# A helical minibinder against a deazaflavin-dependent oxidoreductase

The binder covers a surface made of strands, a glycine-containing loop and short helical stretches, where exposed hydrophobic side chains lie among charged ones. The target is a nitroreductase family deazaflavin-dependent oxidoreductase from the Terrabacteria group.

Target sequence: MQVDIQNFADEDFCYLTTIGRRSGKPHTIEIWFAAHGTTLYLLSGGRDKADWVKNMRQQPAVQVKLATHTYTGQARILTAGTEDELARQIVFAKYTPRSTDDLTGWSNDSLAVAIDLHNEVQ

Starting binder, 85 residues: MSEREEILRQSDPLEFAVENSEELFDYYRRLLDLDSPELEEFKELLRRLLAEVDARIAAAGEGSPAGRRLRRFRQKMIQYYGVED

Computed backbone of the complex, before any changes:
Amino acid sequence: MQVDIQNFADEDFCYLTTIGRRSGKPHTIEIWFAAHGTTLYLLSGGRDKADWVKNMRQQPAVQVKLATHTYTGQARILTAGTEDELARQIVFAKYTPRSTDDLTGWSNDSLAVAIDLHNEVQ
Amino acid sequence: MSEREEILRQSDPLEFAVENSEELFDYYRRLLDLDSPELEEFKELLRRLLAEVDARIAAAGEGSPAGRRLRRFRQKMIQYYGVED
């Protein structure tokens, strides 16, 4: 059925698993996210050069662990538009009070990524 | 002298990078904007530093000010630079 992830919206990190584009093996990173509905938004300061972005361009099917629950998801690289602006805004708003850094430059200059979550993995 | 060369000159490159992380992020962003061939060399240096981070956190104590600074630096490597160990 439809996933409900709003209980995890305040988690500091998710654990994103992508498939390595050369190895074909799973790679998991701890990363910032913001939840909106059943979609997670992430920002990449490394833009297209970030390893996890390169992996998801090759294989958009990913897994995400939120707290103790793991979900399958589909990654999308965002381009200019309303969803891209939303992704930047909600990640910035979530992490600005949690960070001693000024995140303005990072949030404006990063590449935005959406992950549509599908099903919990048992 | 490039920021990469300056880091390599230091007696403690990891601590230098932690202390100067904002300058390093600005340098990294410039390399990205220019599509510079130096980007991959700089990323490789950052990966080497990241590989040391867990041992340094253990040595400093996880709850110590130094340990907390190192954990924040590790998170910045992913969020700001897109570099993973």

All structures here are modelled, and all effects on binding are calculated from those models, not measured. Each trial mutates the baseline, meaning the best design so far, and its mutations are kept only where stated.

## Helix 4 and the flanking contacts

Trial 1 combines R47->H in binder helix 3 with Q79->I in helix 4. The arginine forms a salt bridge with target D51, while the glutamine rests on target W32 and hydrogen-bonds through its backbone to G45 and W106. The pair is predicted to be neutral. The histidine hardly reaches D51, and the isoleucine lies against target F13 and W32, so hydrophobic packing may offset the lost polar contacts.

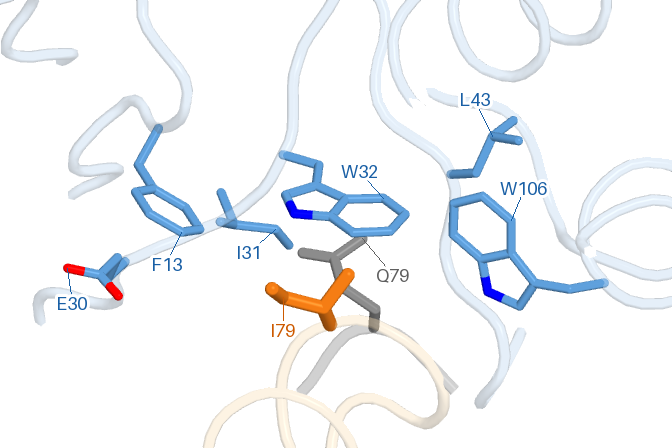
Q79->I near target F13, W32 and W106, with the old side chain gray, the new one orange and target residues blue. In every panel, a dashed line is a polar contact in that particular model; the description keeps to bonds found in a majority of the models.

Trial 2 makes Q79->E at the same site and adds D35->Y, replacing a loop residue that pairs with target K49. Predicted affinity decreases. The tyrosine finds no stable partner, and the binder shifts, with E79 against target S44 and W106. The loss of salt bridges to target K49 and D109 may outweigh these new contacts.

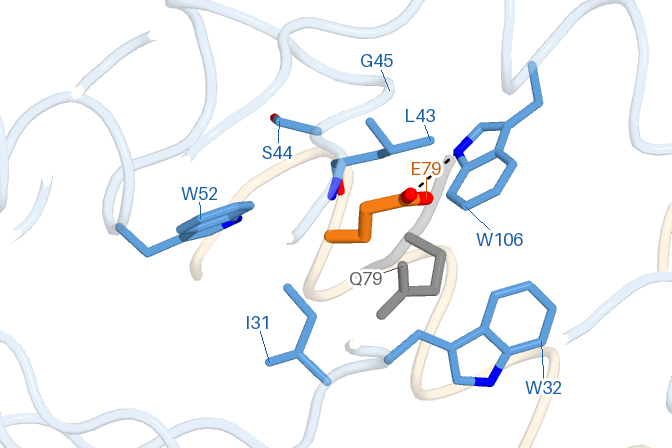
Q79->E with target W32, S44, W52 and W106.

In trial 3, Y28->R changes a helix 2 residue that only grazes target G46. The mutant scores below the baseline. It cannot be placed reliably on the target, so contacts offer no explanation.

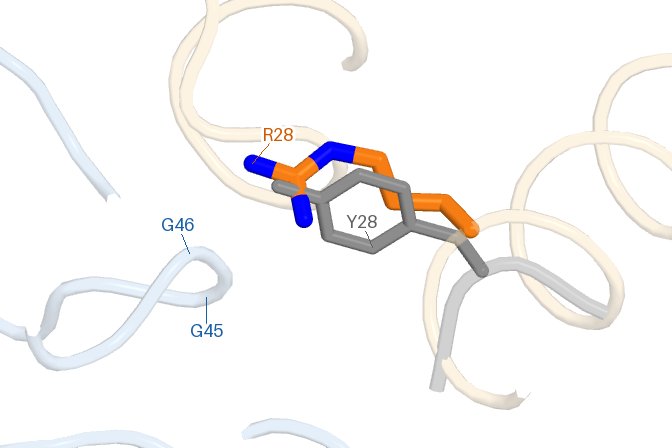
Y28->R beside target G45 and G46.

Trial 4 joins L39->K in helix 3 with Y80->T in helix 4. The leucine leans on target K49, while the tyrosine meets target L103 and W106 and hydrogen-bonds to G46 and D101. The calculation strongly disfavors the pair, and no dependable bound structure emerges. Charge repulsion at K49 and loss of the aromatic ring are both plausible causes.

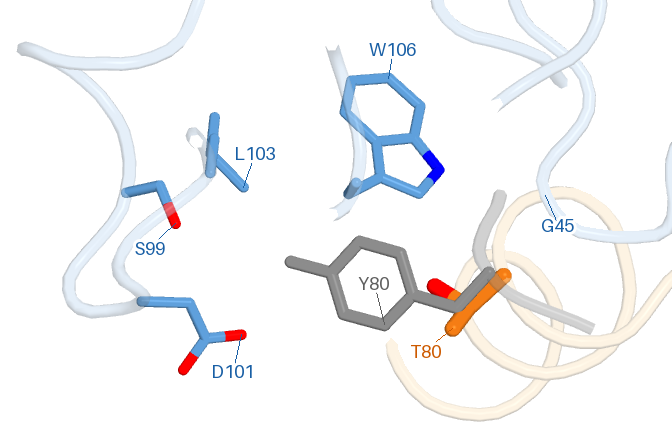
Y80->T with target D101, L103 and W106.

## Around target F13 and E30

Trial 5 tests R29->F and Q75->H. Binder R29, in helix 2, forms a salt bridge with target D109, and Q75, in helix 4, rests on target F13. Together they are predicted to diminish binding. The phenylalanine contacts target G45 and W106, and the histidine contacts F13 and E30. This packing may not repay the loss of the salt bridge and of hydrogen bonds from binder Y80 and E84.

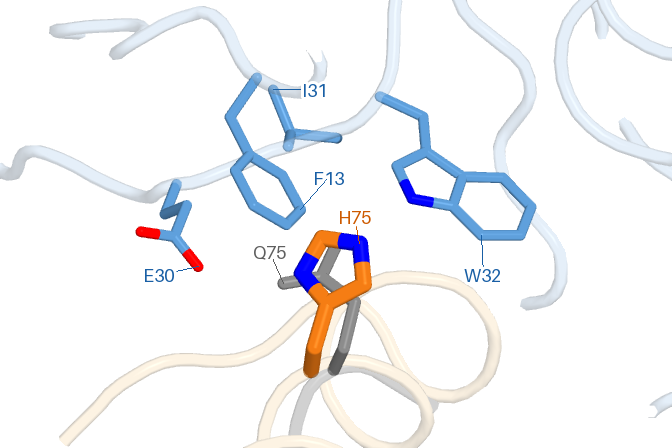
Q75->H near target F13, E30 and W32.

Trial 6 alters helix 4 with R74->K and Q75->N, replacing an arginine with no lasting target contact and the glutamine on F13. Predicted affinity increases, and both mutations enter the baseline. The new residues only brush the target, but binder Q79 gains packing on target I31, and Y80 reaches target W32 and hydrogen-bonds to S99. The benefit may come from a reseating of the helix, although neither mutation can be credited alone.

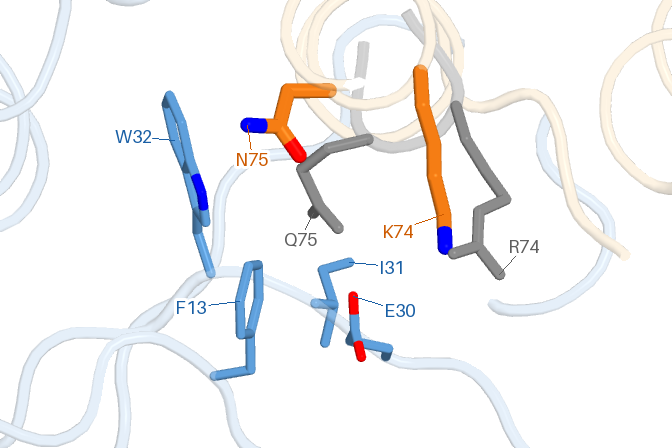
Q75->N and R74->K near target F13, E30, I31 and W32.

## The glycine loop and its surroundings

Trial 7, Y81->F, removes the hydroxyl from a helix 4 residue in faint contact with target G45 and G46. It is predicted to be deleterious. The ring remains marginal, near target G46 and A50, while binder Y80 loses contacts with target W32, S99 and D101. The cost may arise through this neighbor.

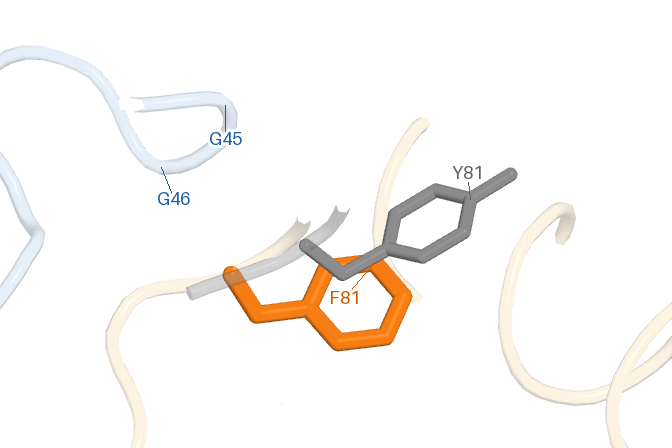
Y81->F beside target G45 and G46.

In trial 8, E22->Q neutralizes a helix 2 residue that has no regular target partner. The design scores below the baseline. Q22 just reaches target D101 and D102. Helix 2 gains packing, but binder E40 and K43 lose salt bridges to target K54 and D51, possibly a poor exchange.

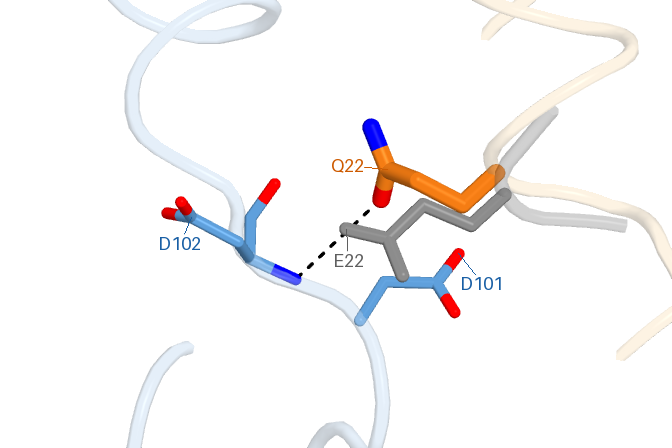
E22->Q near target D101 and D102, with the old binder overlaid on the new pose.

Trial 9, Q79->N, shortens a residue that now packs against target I31 and W32. The calculation disfavors it. Asparagine keeps the hydrogen bonds to target W32 and W106 but loses the I31 packing, suggesting that it fills the site less well.

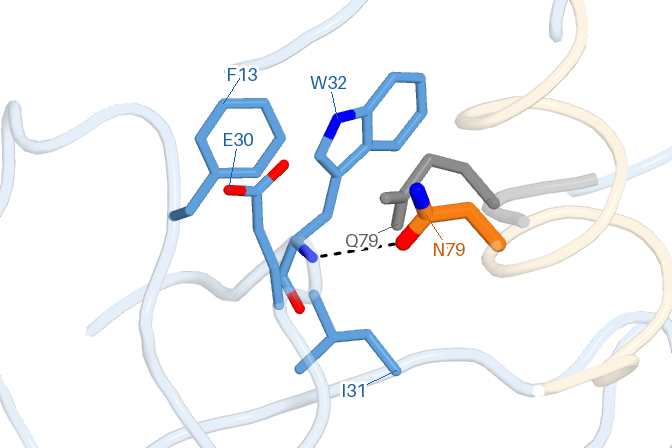
Q79->N with target F13, I31 and W32.

Trial 10 makes R29->L. In this baseline the binder's arginine lies near target R47, a like charge. Predicted affinity decreases sharply. Leucine scarcely meets target G45 and R47, and binder Q79 and E84 lose hydrogen bonds to target W106 and D51. The long arginine may help position the binder despite the nearby positive charge.

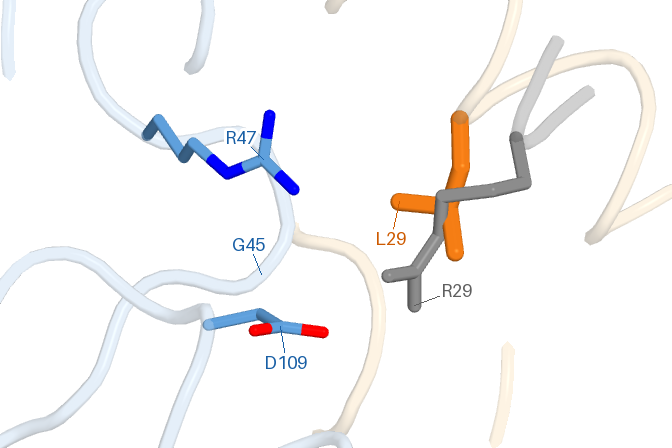
R29->L with target G45, R47 and D109.

Trial 11 couples L32->I, at a helix 2 residue lying on target G46 and K49, with Q79->D, at the contact with target I31 and W32. The pair scores far below the baseline and yields no trustworthy pose. A short acidic side chain may fit poorly at 79, and beta branching at 32 could disturb the helix.

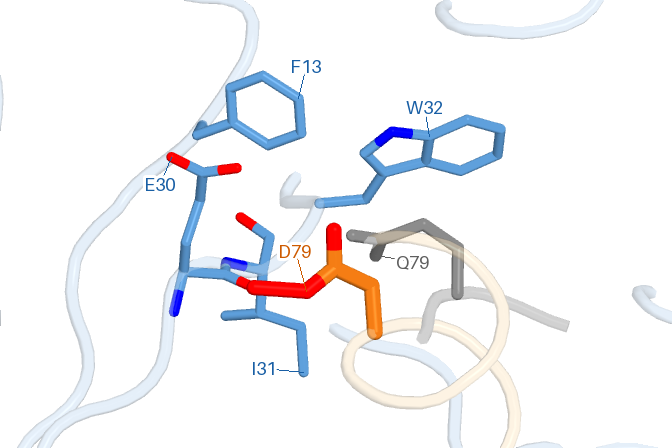
Q79->D near target E30, I31 and W32.

In trial 12, Y81->L replaces the ring that skims target G45 and G46. The mutation is predicted to boost binding and joins the baseline. Leucine touches the same glycines just as lightly, and binder Y80 loses its bond to target S99, so contacts do not explain the gain. Leucine's preference for helices might contribute.

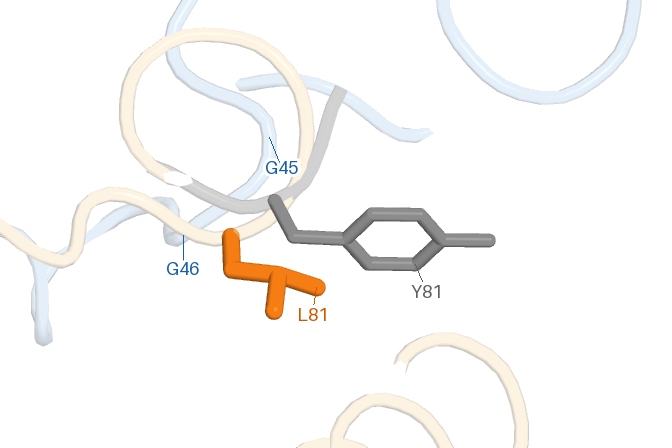
Y81->L beside target G45 and G46.

## The acidic edges and the W106 patch

Trial 13 changes helix 4 with R72->N and L81->Q. The arginine has no persistent target contact, and the leucine sits by the two glycines. Predicted affinity decreases. In a shifted pose, Q81 meets target I29 and bonds through its backbone to W52. Binder R29 loses its salt bridge to target D109, and binder E40 and D54 approach acidic target residues, which may account for the decline.

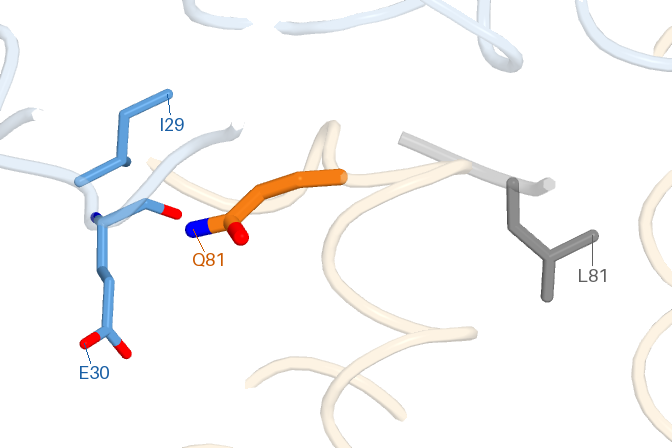
L81->Q near target I29 and E30, with the old binder overlaid on the new pose.

Trial 14 combines E22->Q with R72->E, at positions that both lack steady target contacts. The pair is predicted to be beneficial and becomes part of the baseline. The pose shifts: Q22 hydrogen-bonds to the backbone of target D102, and binder R29 settles against target W106 and D109, while E72 stays unengaged. Since E22->Q alone is disfavored on an earlier baseline, the gain probably involves E72, the L81 background, or both.

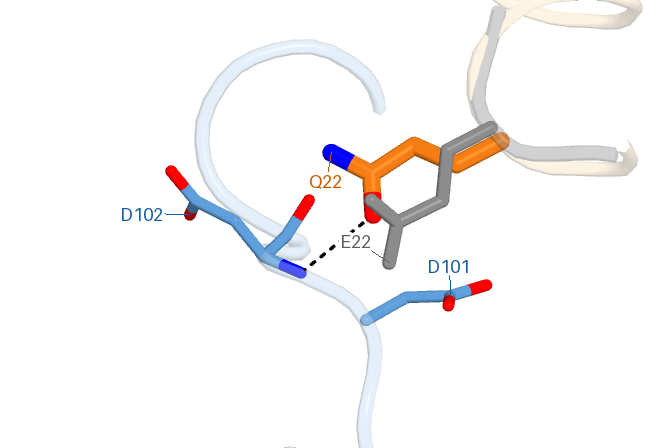
E22->Q beside target D101 and D102, with the old binder superimposed on the new pose.

Trial 15 pairs R71->E, at a helix 4 residue just touching target E30, with Y80->L, where the ring now covers target G45, G46 and W106. The combination is predicted to diminish binding greatly, and its placement is uncertain. Leucine may be unable to replace the flat ring, and E71 may repel target E30.

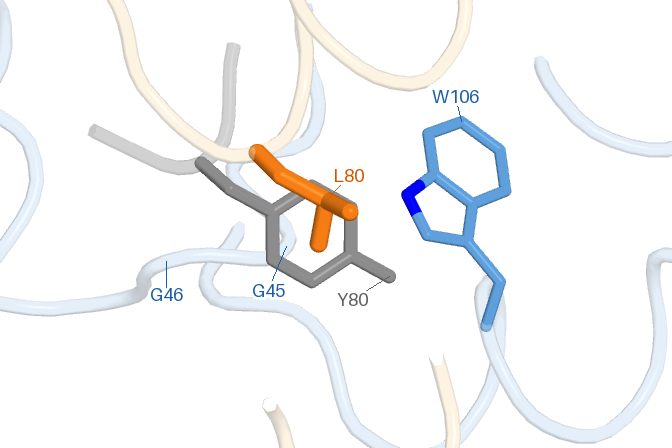
Y80->L with target G45, G46 and W106.

Trial 16 is Q79->H. The glutamine now fits against target I31, S44 and W106, with hydrogen bonds to G45, W52 and W106. The mutant scores far below the baseline. Histidine retains the I31 and W52 contacts and bonds to the backbone of target E30, but both it and binder Y80 lose W106. Its rigid ring probably cannot reproduce the amide's geometry.

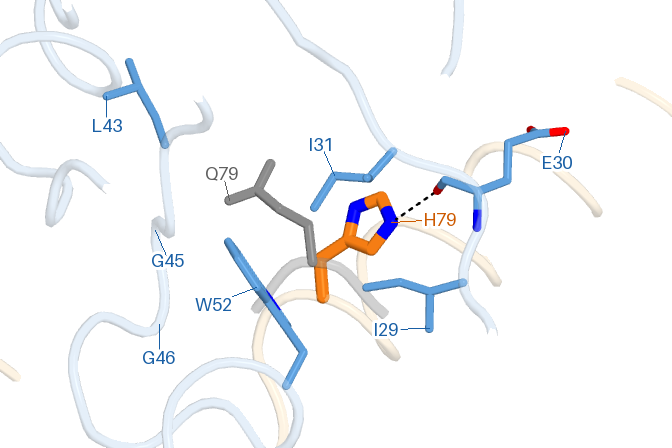
Q79->H among target E30, I31, G45 and W52.

Trial 17 makes Q22->Y and Y80->S, replacing the partner of target D102 and the ring on G45, G46 and W106. The pair is predicted to be strongly deleterious, with no reliable complex. Serine is probably too small to span that patch, though the change at 22 may also contribute.

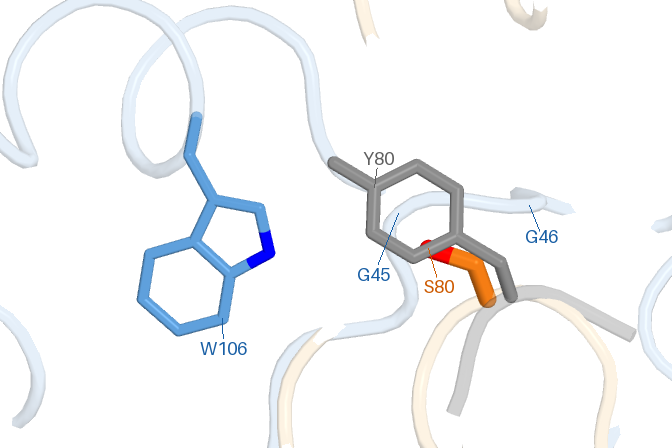
Y80->S with target G45, G46 and W106.

## The whole interface

The best design comes from trial 14. It carries E22->Q, R72->E, R74->K, Q75->N and Y81->L, has a confidently modelled interface, and scores far above the start.

Final binder: MSEREEILRQSDPLEFAVENSQELFDYYRRLLDLDSPELEEFKELLRRLLAEVDARIAAAGEGSPAGRRLREFKNKMIQYLGVED

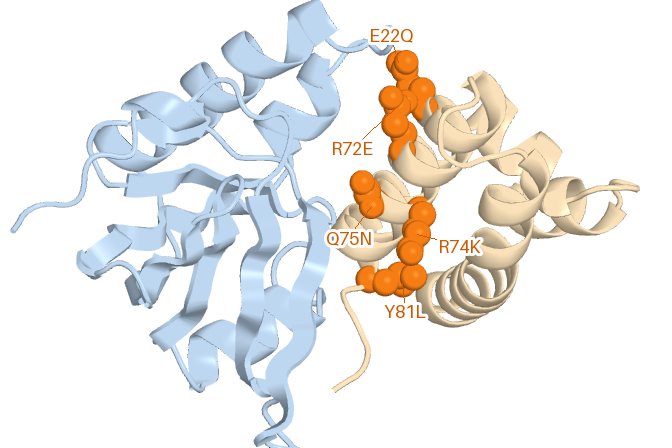
The final complex, with the target pale blue, the binder pale orange and side chains that differ from the start as orange spheres.

The predictions favor an interface centered on binder positions 79 and 80. Glutamine at 79 combines packing on target I31 with hydrogen bonds to G45 and W106. Asparagine, histidine and designs with acidic residues there score lower, while isoleucine is tolerated in one early pair. Tyrosine at 80 covers the glycine loop and target W106. Every design with a smaller residue there scores far lower, although each carries a second mutation.

Around this center, the calculations favor arginine at 29, against target W106 and D109, over the hydrophobic residues tried. At 81 they favor leucine over an aromatic ring. Binder L32 and L39 pack against target K49, binder D33 and K76 pair with target R47 and D101, and the amides Q22 and N75 bond to target D102 and E30. The predictions argue against giving up these complementary contacts merely to add packing elsewhere.